Interviewer: The target is the FAD assembly factor SdhE from Alphaproteobacteria, possibly just one domain of it: MYIINNIGFFMKNEFQNKLIYRSWHRGTKELDLILGNFIENNISSMKEEEIKLYEELLASEDPEIYNWIVKLENSPNKSLDILIKKIRSYLQSNNIDVLN

The starting binder is an antibody Fv, with heavy (HC) and light (LC) variable domains: VH: QVQLVQSGAEVKKPGASVKVSCKASGYTLTRDFFQWVRQAPGQGLEWMGEIFTGRGITEYTENFKDRVTMTRDTSTSTVYMELSSLRSEDTAVYYCARLSKKSGVPSYYDVWGQGTLVTVSS VL: DIQMTQSPSSLSASVGDRVTITCGASENIYNRLNWYQQKPGKAPKLLIYGASNLADGVPSRFSGSGSGTDFTLTISSLQPEDFATYYCQNNKGEHHTFGQGTKVEIK

Predicted structure:
Amino acid sequence: MYIINNIGFFMKNEFQNKLIYRSWHRGTKELDLILGNFIENNISSMKEEEIKLYEELLASEDPEIYNWIVKLENSPNKSLDILIKKIRSYLQSNNIDVLN
Amino acid sequence: QVQLVQSGAEVKKPGASVKVSCKASGYTLTRDFFQWVRQAPGQGLEWMGEIFTGRGITEYTENFKDRVTMTRDTSTSTVYMELSSLRSEDTAVYYCARLSKKSGVPSYYDVWGQGTLVTVSS
Amino acid sequence: DIQMTQSPSSLSASVGDRVTITCGASENIYNRLNWYQQKPGKAPKLLIYGASNLADGVPSRFSGSGSGTDFTLTISSLQPEDFATYYCQNNKGEHHTFGQGTKVEIK
């Protein structure tokens, strides 16, 4: 019987959808483009620990996230800094211009 | 210019469902957030929830999550709100609105539908 | 959800008066506060976005100020067409809560 597997699969899809929703639903167009594009194209290849770090990133206030990613300020957490650098690299590699 | 045109007024009995449409003219739905806001007679604005049209993802307030379903049809540029198990206190004007964003400033509702009166009476 | 509290619930004023409406948020919403005007039988209309930015086509007698938890909408010289109900709206959270409204009546 695949009921347990189907329940687990269903809950994982809902969880991923919520992360994508939260990423596109920021307070500014810039953060939408940064976080929404990143997660939409990277969530399928992210490991569980990266996804948990991404959740932590989304729980931060929008001005802080913007400062870390766009203004290149360090976050207070080394693990978060690694994720932020991955996001910056994605933006550069895909020519996502959030300043203009 | 973008306009939101809603379906016409409805009269319903308690226990029924109503489905209100909101058609966006002048563009194709891609990654937009549409809000549903209701206003009972003589009352203020009550935010019910929203739909992200890119993936059909919804967010509802606690008061409505068990009775409301929001959907979209990107081919017709239309969003829908369905409210089930209607009660007399659901009598209200139901508005759709689009969330808009400008660079460097917070978002706002830039376009509103004209409203749809739903009357629930025995 | 973030609670939005408007004051007063209603007021009466004369043409030419300065009118001030306040809106308090239950937590810091930065500048993520919008103001809407609604006339009887009409959909709401955006006046102010991001606490202080005047929307296109809105007369300059309207202004918004504040940040954090305390916000103000000001009409510097009330006109007959400003008879309406005014709503503040939180736009920081996923749930975009409205204040209860302030009805402005012309004496």

Where do they meet?

Designer: The site spans helical target residues, including K18, Y21, W24, K29, E30, D32 and E40, and loop residues H25 to T28 and E61. Binder residues carry HC or LC and are numbered sequentially along each chain; unprefixed residues are the target's. None of these binders has been made or assayed, so every structure and binding effect is a prediction.

Interviewer: What does the replacement LC Y30R do?

Designer: It is predicted to be harmless, with no real gain. The CDR-L1 tyrosine lies against E61, while the arginine rests on P63 and forms no salt bridge. The parent sequence, our best so far, stays unchanged.

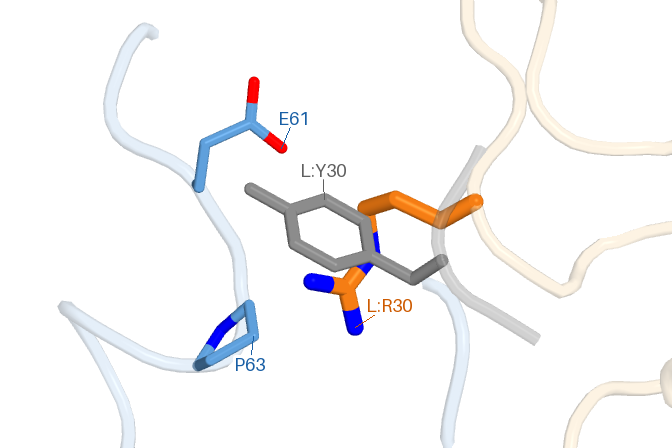
LC Y30R near E61 and P63, with the old side chain gray, the new one orange and target residues blue. The close-ups each come from a single predicted structure, whose polar contacts are dashed; some don't hold up in repeat predictions, and the text doesn't count them.

Interviewer: What about HC L99K, K101F and P106L together, all in CDR-H3?

Designer: That design is predicted to bind worse and is set aside. In the parent sequence, HC L99 has no steady contact, HC K101 touches K29 and pairs with D32, and HC P106 grazes G27. The variant cannot be placed reliably, so its contacts offer no explanation.

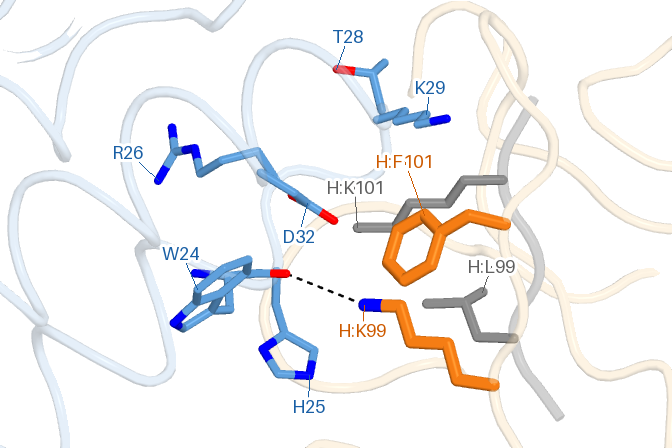
HC L99K and K101F near W24, H25, K29 and D32.

Interviewer: And HC L99K and K101F with HC F52L?

Designer: The modelled interface improves, and this becomes the parent sequence. HC K99 hydrogen-bonds to the W24 backbone and takes over the salt bridge to D32, while HC F101 lies against K29 and D32. In CDR-H2, HC L52 keeps the phenylalanine's contacts with Y21 and W24 and adds H25. Moving the charge may free position 101 for nonpolar packing, but no replacement earns the credit alone.

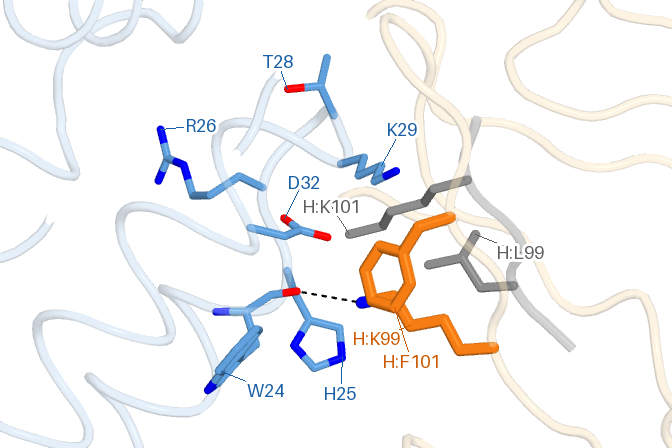
HC L99K and K101F with W24, H25, K29 and D32.

Interviewer: How do HC L52I and S103F fare?

Designer: They are computed to be unfavorable and are not kept. Isoleucine touches the same target residues as leucine. HC F103 leans on K29 and E30 but lacks the serine's hydrogen bond to E30. Losing that polar partner is a plausible cost, though the two effects are not separated.

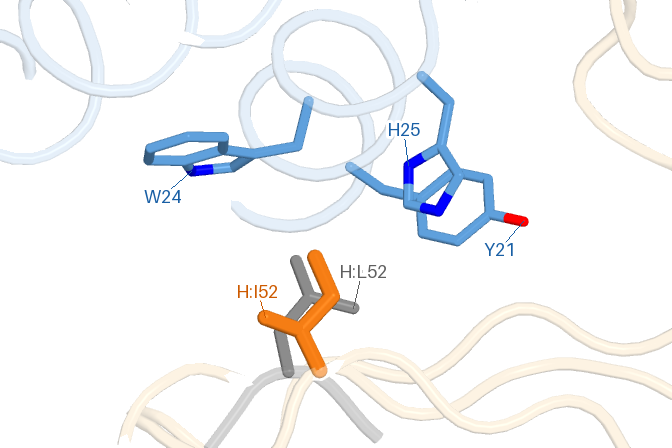
HC L52I beside Y21, W24 and H25.

Interviewer: Suppose we combine HC E50D, HC S103L and LC Y30T.

Designer: The design is predicted to bind far worse, with no dependable placement, so it is dropped. HC E50 touches Y21 and hydrogen-bonds to H25, which a shorter aspartate might not reach. Leucine cannot supply the HC S103 hydrogen bond to E30, and LC Y30 only brushes E61 beforehand. Any of these replacements could contribute.

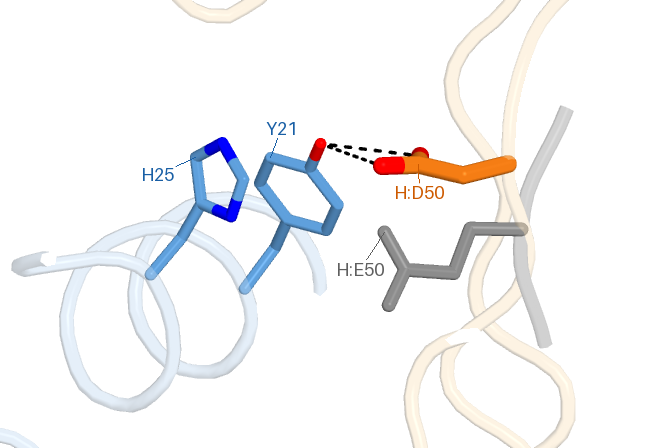
HC E50D near Y21 and H25.

Interviewer: What happens with HC F33H alone?

Designer: It is predicted to improve binding and joins the parent sequence. Both rings at this CDR-H1 position lie against W24. The changes are nearby: HC F101 gains contact with W24 as HC R31 leaves it and hydrogen-bonds to N41, while HC E50 and L52 lose packing against H25. The smaller, more polar ring may let its neighbors settle differently.

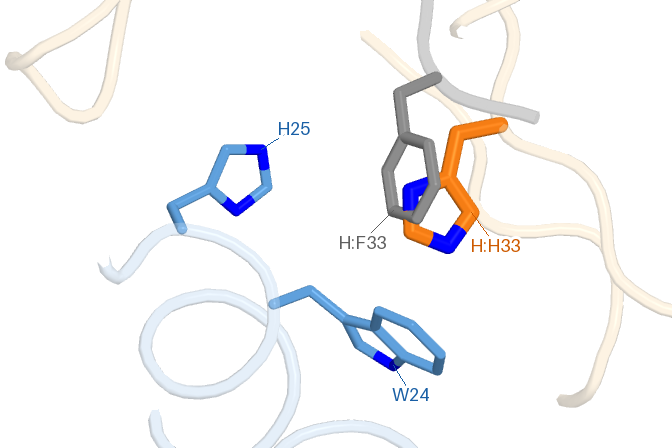
HC F33H beside W24 and H25.

Interviewer: And HC P106L by itself?

Designer: This is predicted to be very harmful, and the proline stays. It rests against G27, whereas the leucine variant has no trustworthy binding position. Proline restricts the backbone, so I infer that it shapes CDR-H3 to fit the target loop. That could also account for the earlier design containing this replacement.

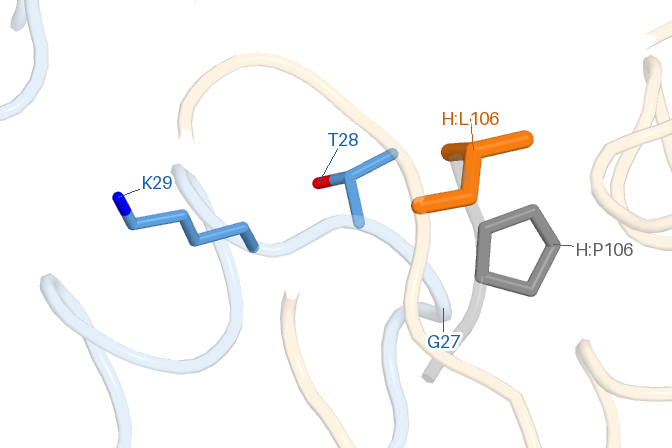
HC P106L near G27, T28 and K29.

Interviewer: What do HC H33R and S107K give?

Designer: The modelled interface deteriorates sharply, and neither is kept. HC H33 sits against W24, and HC S107 only skims D32. Lysine might seem a natural partner for that aspartate, but no reliable arrangement emerges to show it. The long arginine may fit poorly beside W24.

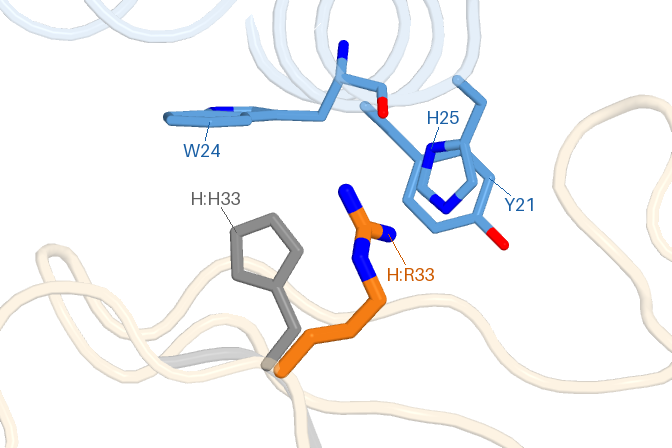
HC H33R, laid onto the earlier design's pose, with Y21, W24 and H25.

Interviewer: How about HC H33R with HC E59V and LC R32L?

Designer: That combination is computed to be strongly unfavorable and is discarded. Besides HC H33, it removes HC E59, which pairs with K18 and touches Y21, and LC R32, which hydrogen-bonds to the backbone of H25 and R26. Valine and leucine side chains can make neither polar interaction. With the variant's position uncertain, I cannot divide the blame.

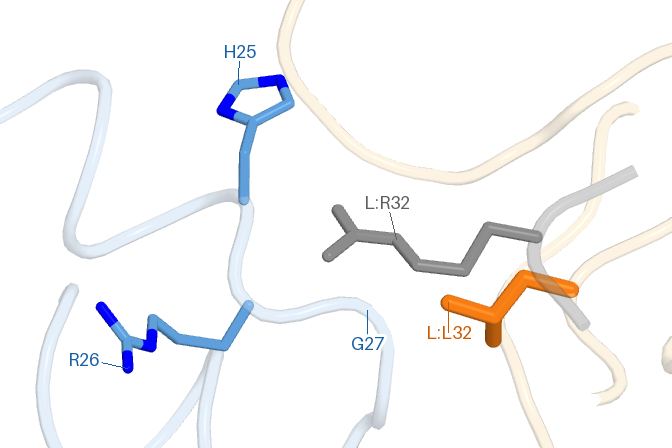
LC R32L near H25, R26 and G27.

Interviewer: What does LC Y30R do in the current parent sequence?

Designer: Predicted binding is essentially unchanged, so the tyrosine remains. It has no steady contact here, and arginine only grazes E61. Opposite charges nearby do not guarantee a useful salt bridge.

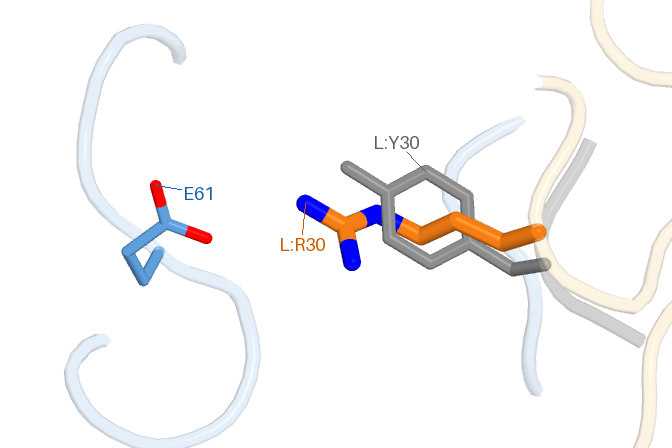
LC Y30R near E61.

Interviewer: And LC R32Y?

Designer: It is predicted to impair binding, so the arginine stays. Tyrosine keeps the contact with G27, adds T28 and hydrogen-bonds to D62, but gives up the bonds to the H25 and R26 backbone. HC K99 also trades its bond to H25 for a salt bridge with D32. Arginine's several hydrogen-bond donors seem better suited to this loop's backbone.

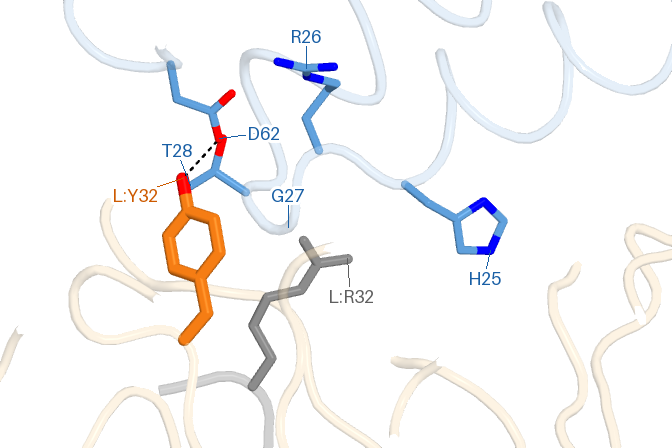
LC R32Y with H25, R26, G27, T28 and D62.

Interviewer: What comes of HC V105Y, HC P106G and LC G93D?

Designer: They are predicted to bind much worse and are left behind. In the parent sequence, HC V105 forms a backbone-to-backbone hydrogen bond with K29, HC P106 meets G27, and LC G93 has no steady contact. The variant finds no convincing fit. Glycine could loosen the turn that proline holds, though the other replacements may matter too.

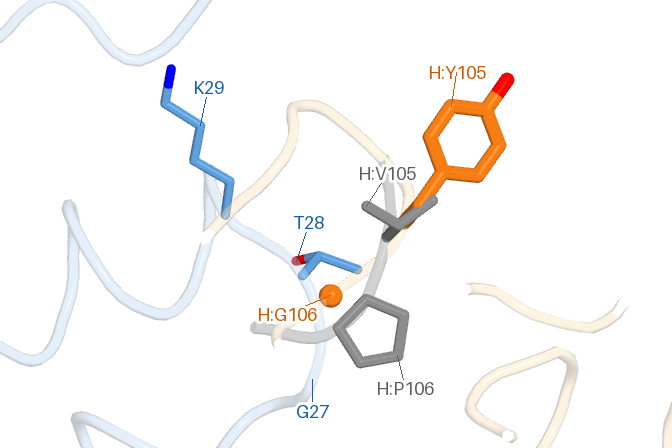
HC V105Y and P106G near G27, T28 and K29.

Interviewer: What about HC S107D?

Designer: It is computed to be unfavorable, and serine is retained. The aspartate gains contact with G27 and T28, including a backbone hydrogen bond to G27. However, it puts a negative charge near D32, which serine merely brushes, and HC F101 loses touch with W24. Repulsion may outweigh the added contacts.

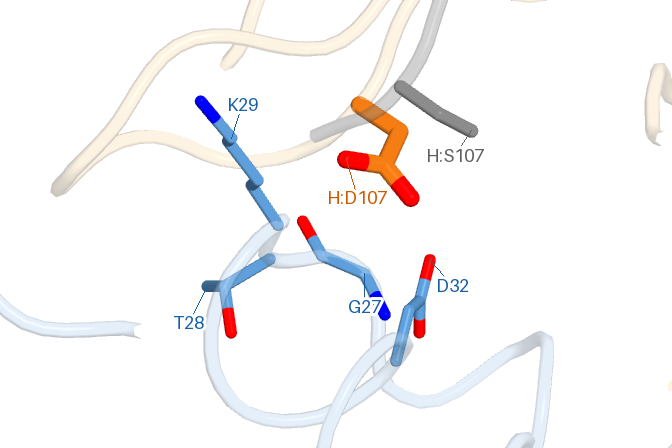
HC S107D with G27, T28, K29 and D32.

Interviewer: And HC H33W?

Designer: It is predicted to impair binding severely, so histidine stays. The histidine ring fits against W24, but the tryptophan variant cannot be positioned with confidence. Space here may be limited, which would also fit the results with arginine and the advantage of histidine over phenylalanine.

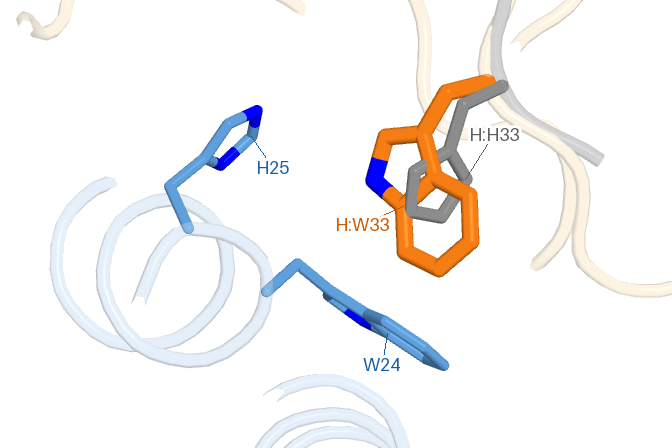
HC H33W, laid onto the earlier design's pose, with W24 and H25.

Interviewer: How does HC R31N fare?

Designer: It is predicted to be helpful and enters the parent sequence. The CDR-H1 arginine hydrogen-bonds to N37 and N41, while the shorter asparagine bonds to E40. HC E50 gains a hydrogen bond to Y21, although HC V105 loses its backbone bond to K29. A compact amide may suit this helix face better than a long, flexible side chain.

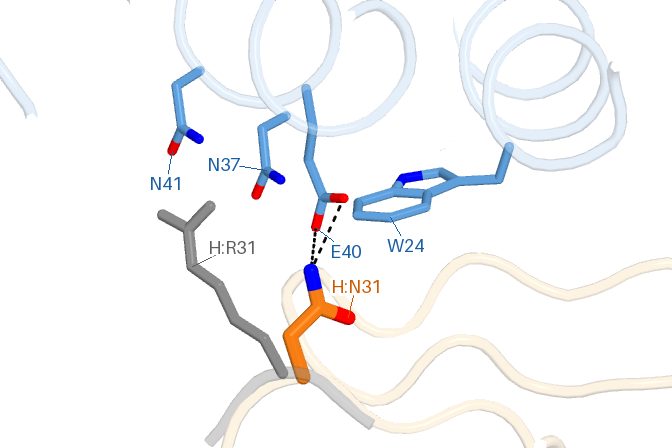
HC R31N with W24, N37, E40 and N41.

Interviewer: What if we combine HC H33F, HC L52F and LC R32Y?

Designer: The modelled interface deteriorates greatly, and the design is dropped. It restores the starting phenylalanines where HC H33 and L52 meet W24, and removes the arginine that holds the H25 and R26 backbone. No reliable complex shows what follows, but the result agrees with the earlier single comparisons at HC 33 and LC 32.

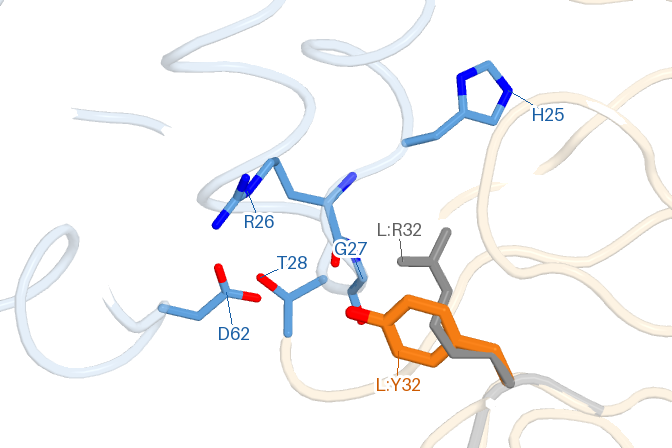
LC R32Y, laid onto the earlier design's pose, with H25, R26, G27 and D62.

Interviewer: And HC H33F, HC P106I and LC E94D?

Designer: These are predicted to be very harmful together, and none is carried forward. In CDR-L3, LC E94 forms salt bridges with K18 and R22, and aspartate keeps that charge. The other replacements disturb residues resting on W24 and G27. The variant's placement is unresolved, so it says little about the aspartate itself.

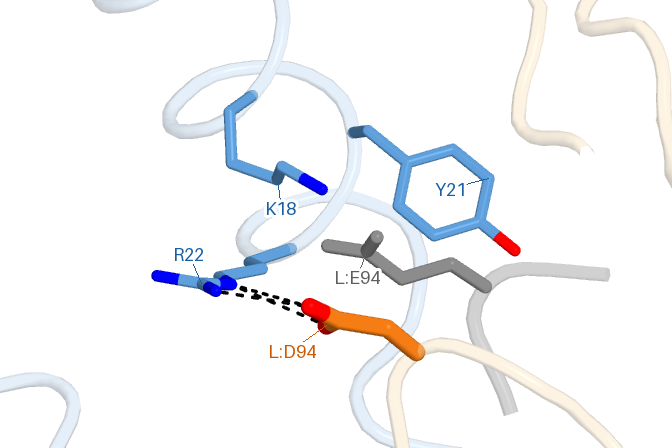
LC E94D near K18, Y21 and R22.

Interviewer: What about LC E94D with HC G54N?

Designer: This design is predicted to bind better and becomes the parent sequence. LC D94 preserves the salt bridges to K18 and R22 and the backbone bond to Y21. In CDR-H2, HC G54 only skims E40, whereas asparagine rests against it and adds a hydrogen bond. HC V105 regains its bond to K29 and LC Y30 bonds to E61, though HC E50 loses its bond to Y21. The amide is a plausible contributor, but neither replacement is isolated in this parent sequence.

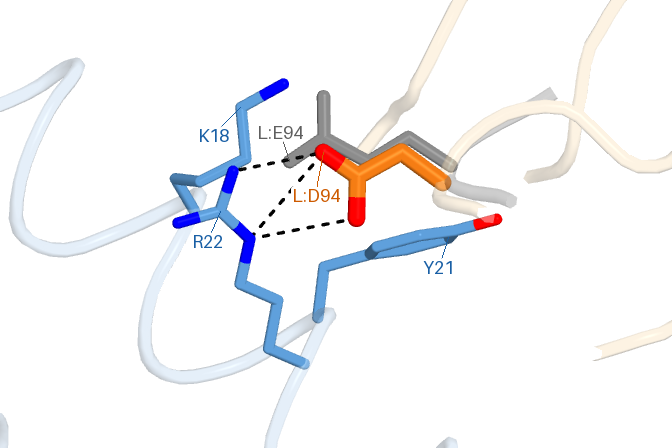
LC E94D with K18, Y21 and R22.

Interviewer: Which design is best overall?

Designer: The one carrying HC R31N, F33H, F52L, G54N, L99K and K101F with LC E94D. It is predicted to bind far better than the start, with a confidently modelled interface.

Its sequence is: VH: QVQLVQSGAEVKKPGASVKVSCKASGYTLTNDHFQWVRQAPGQGLEWMGEILTNRGITEYTENFKDRVTMTRDTSTSTVYMELSSLRSEDTAVYYCARKSFKSGVPSYYDVWGQGTLVTVSS VL: DIQMTQSPSSLSASVGDRVTITCGASENIYNRLNWYQQKPGKAPKLLIYGASNLADGVPSRFSGSGSGTDFTLTISSLQPEDFATYYCQNNKGDHHTFGQGTKVEIK

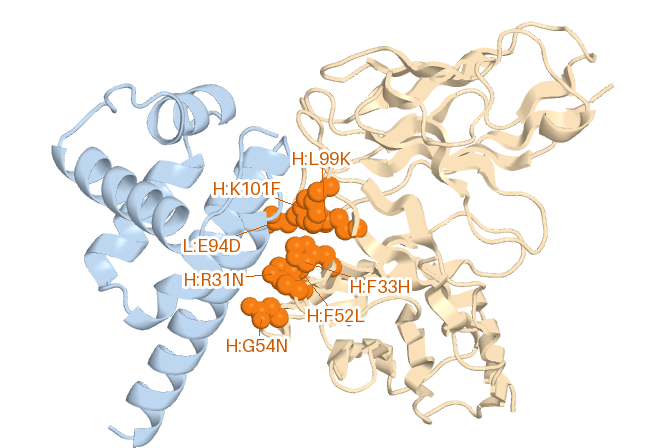
The whole final complex, with the target pale blue, the binder pale orange and side chains that differ from the start as orange spheres.

Interviewer: So what does this target want from a binder?

Designer: The predictions favor closely fitted packing around Y21 and W24, from a compact histidine at HC 33, leucine at HC 52 and phenylalanine at HC 101. For the H25 to G27 loop, they favor arginine at LC 32 to bond to the backbone and proline at HC 106 against G27, with HC E50 and K99 bonding to H25.

Around that center, the favored design offers acidic side chains at HC 59 and LC 94 to the basic patch of K18 and R22, amides at HC 31 and 54 to E40, and a serine at HC 103 to E30. Several of these preferences rest on combined replacements or on contacts alone, so they are less certain.

The predictions argue against bulky side chains at HC 33, replacing HC P106 or LC R32, and putting a negative charge at HC 107 beside D32.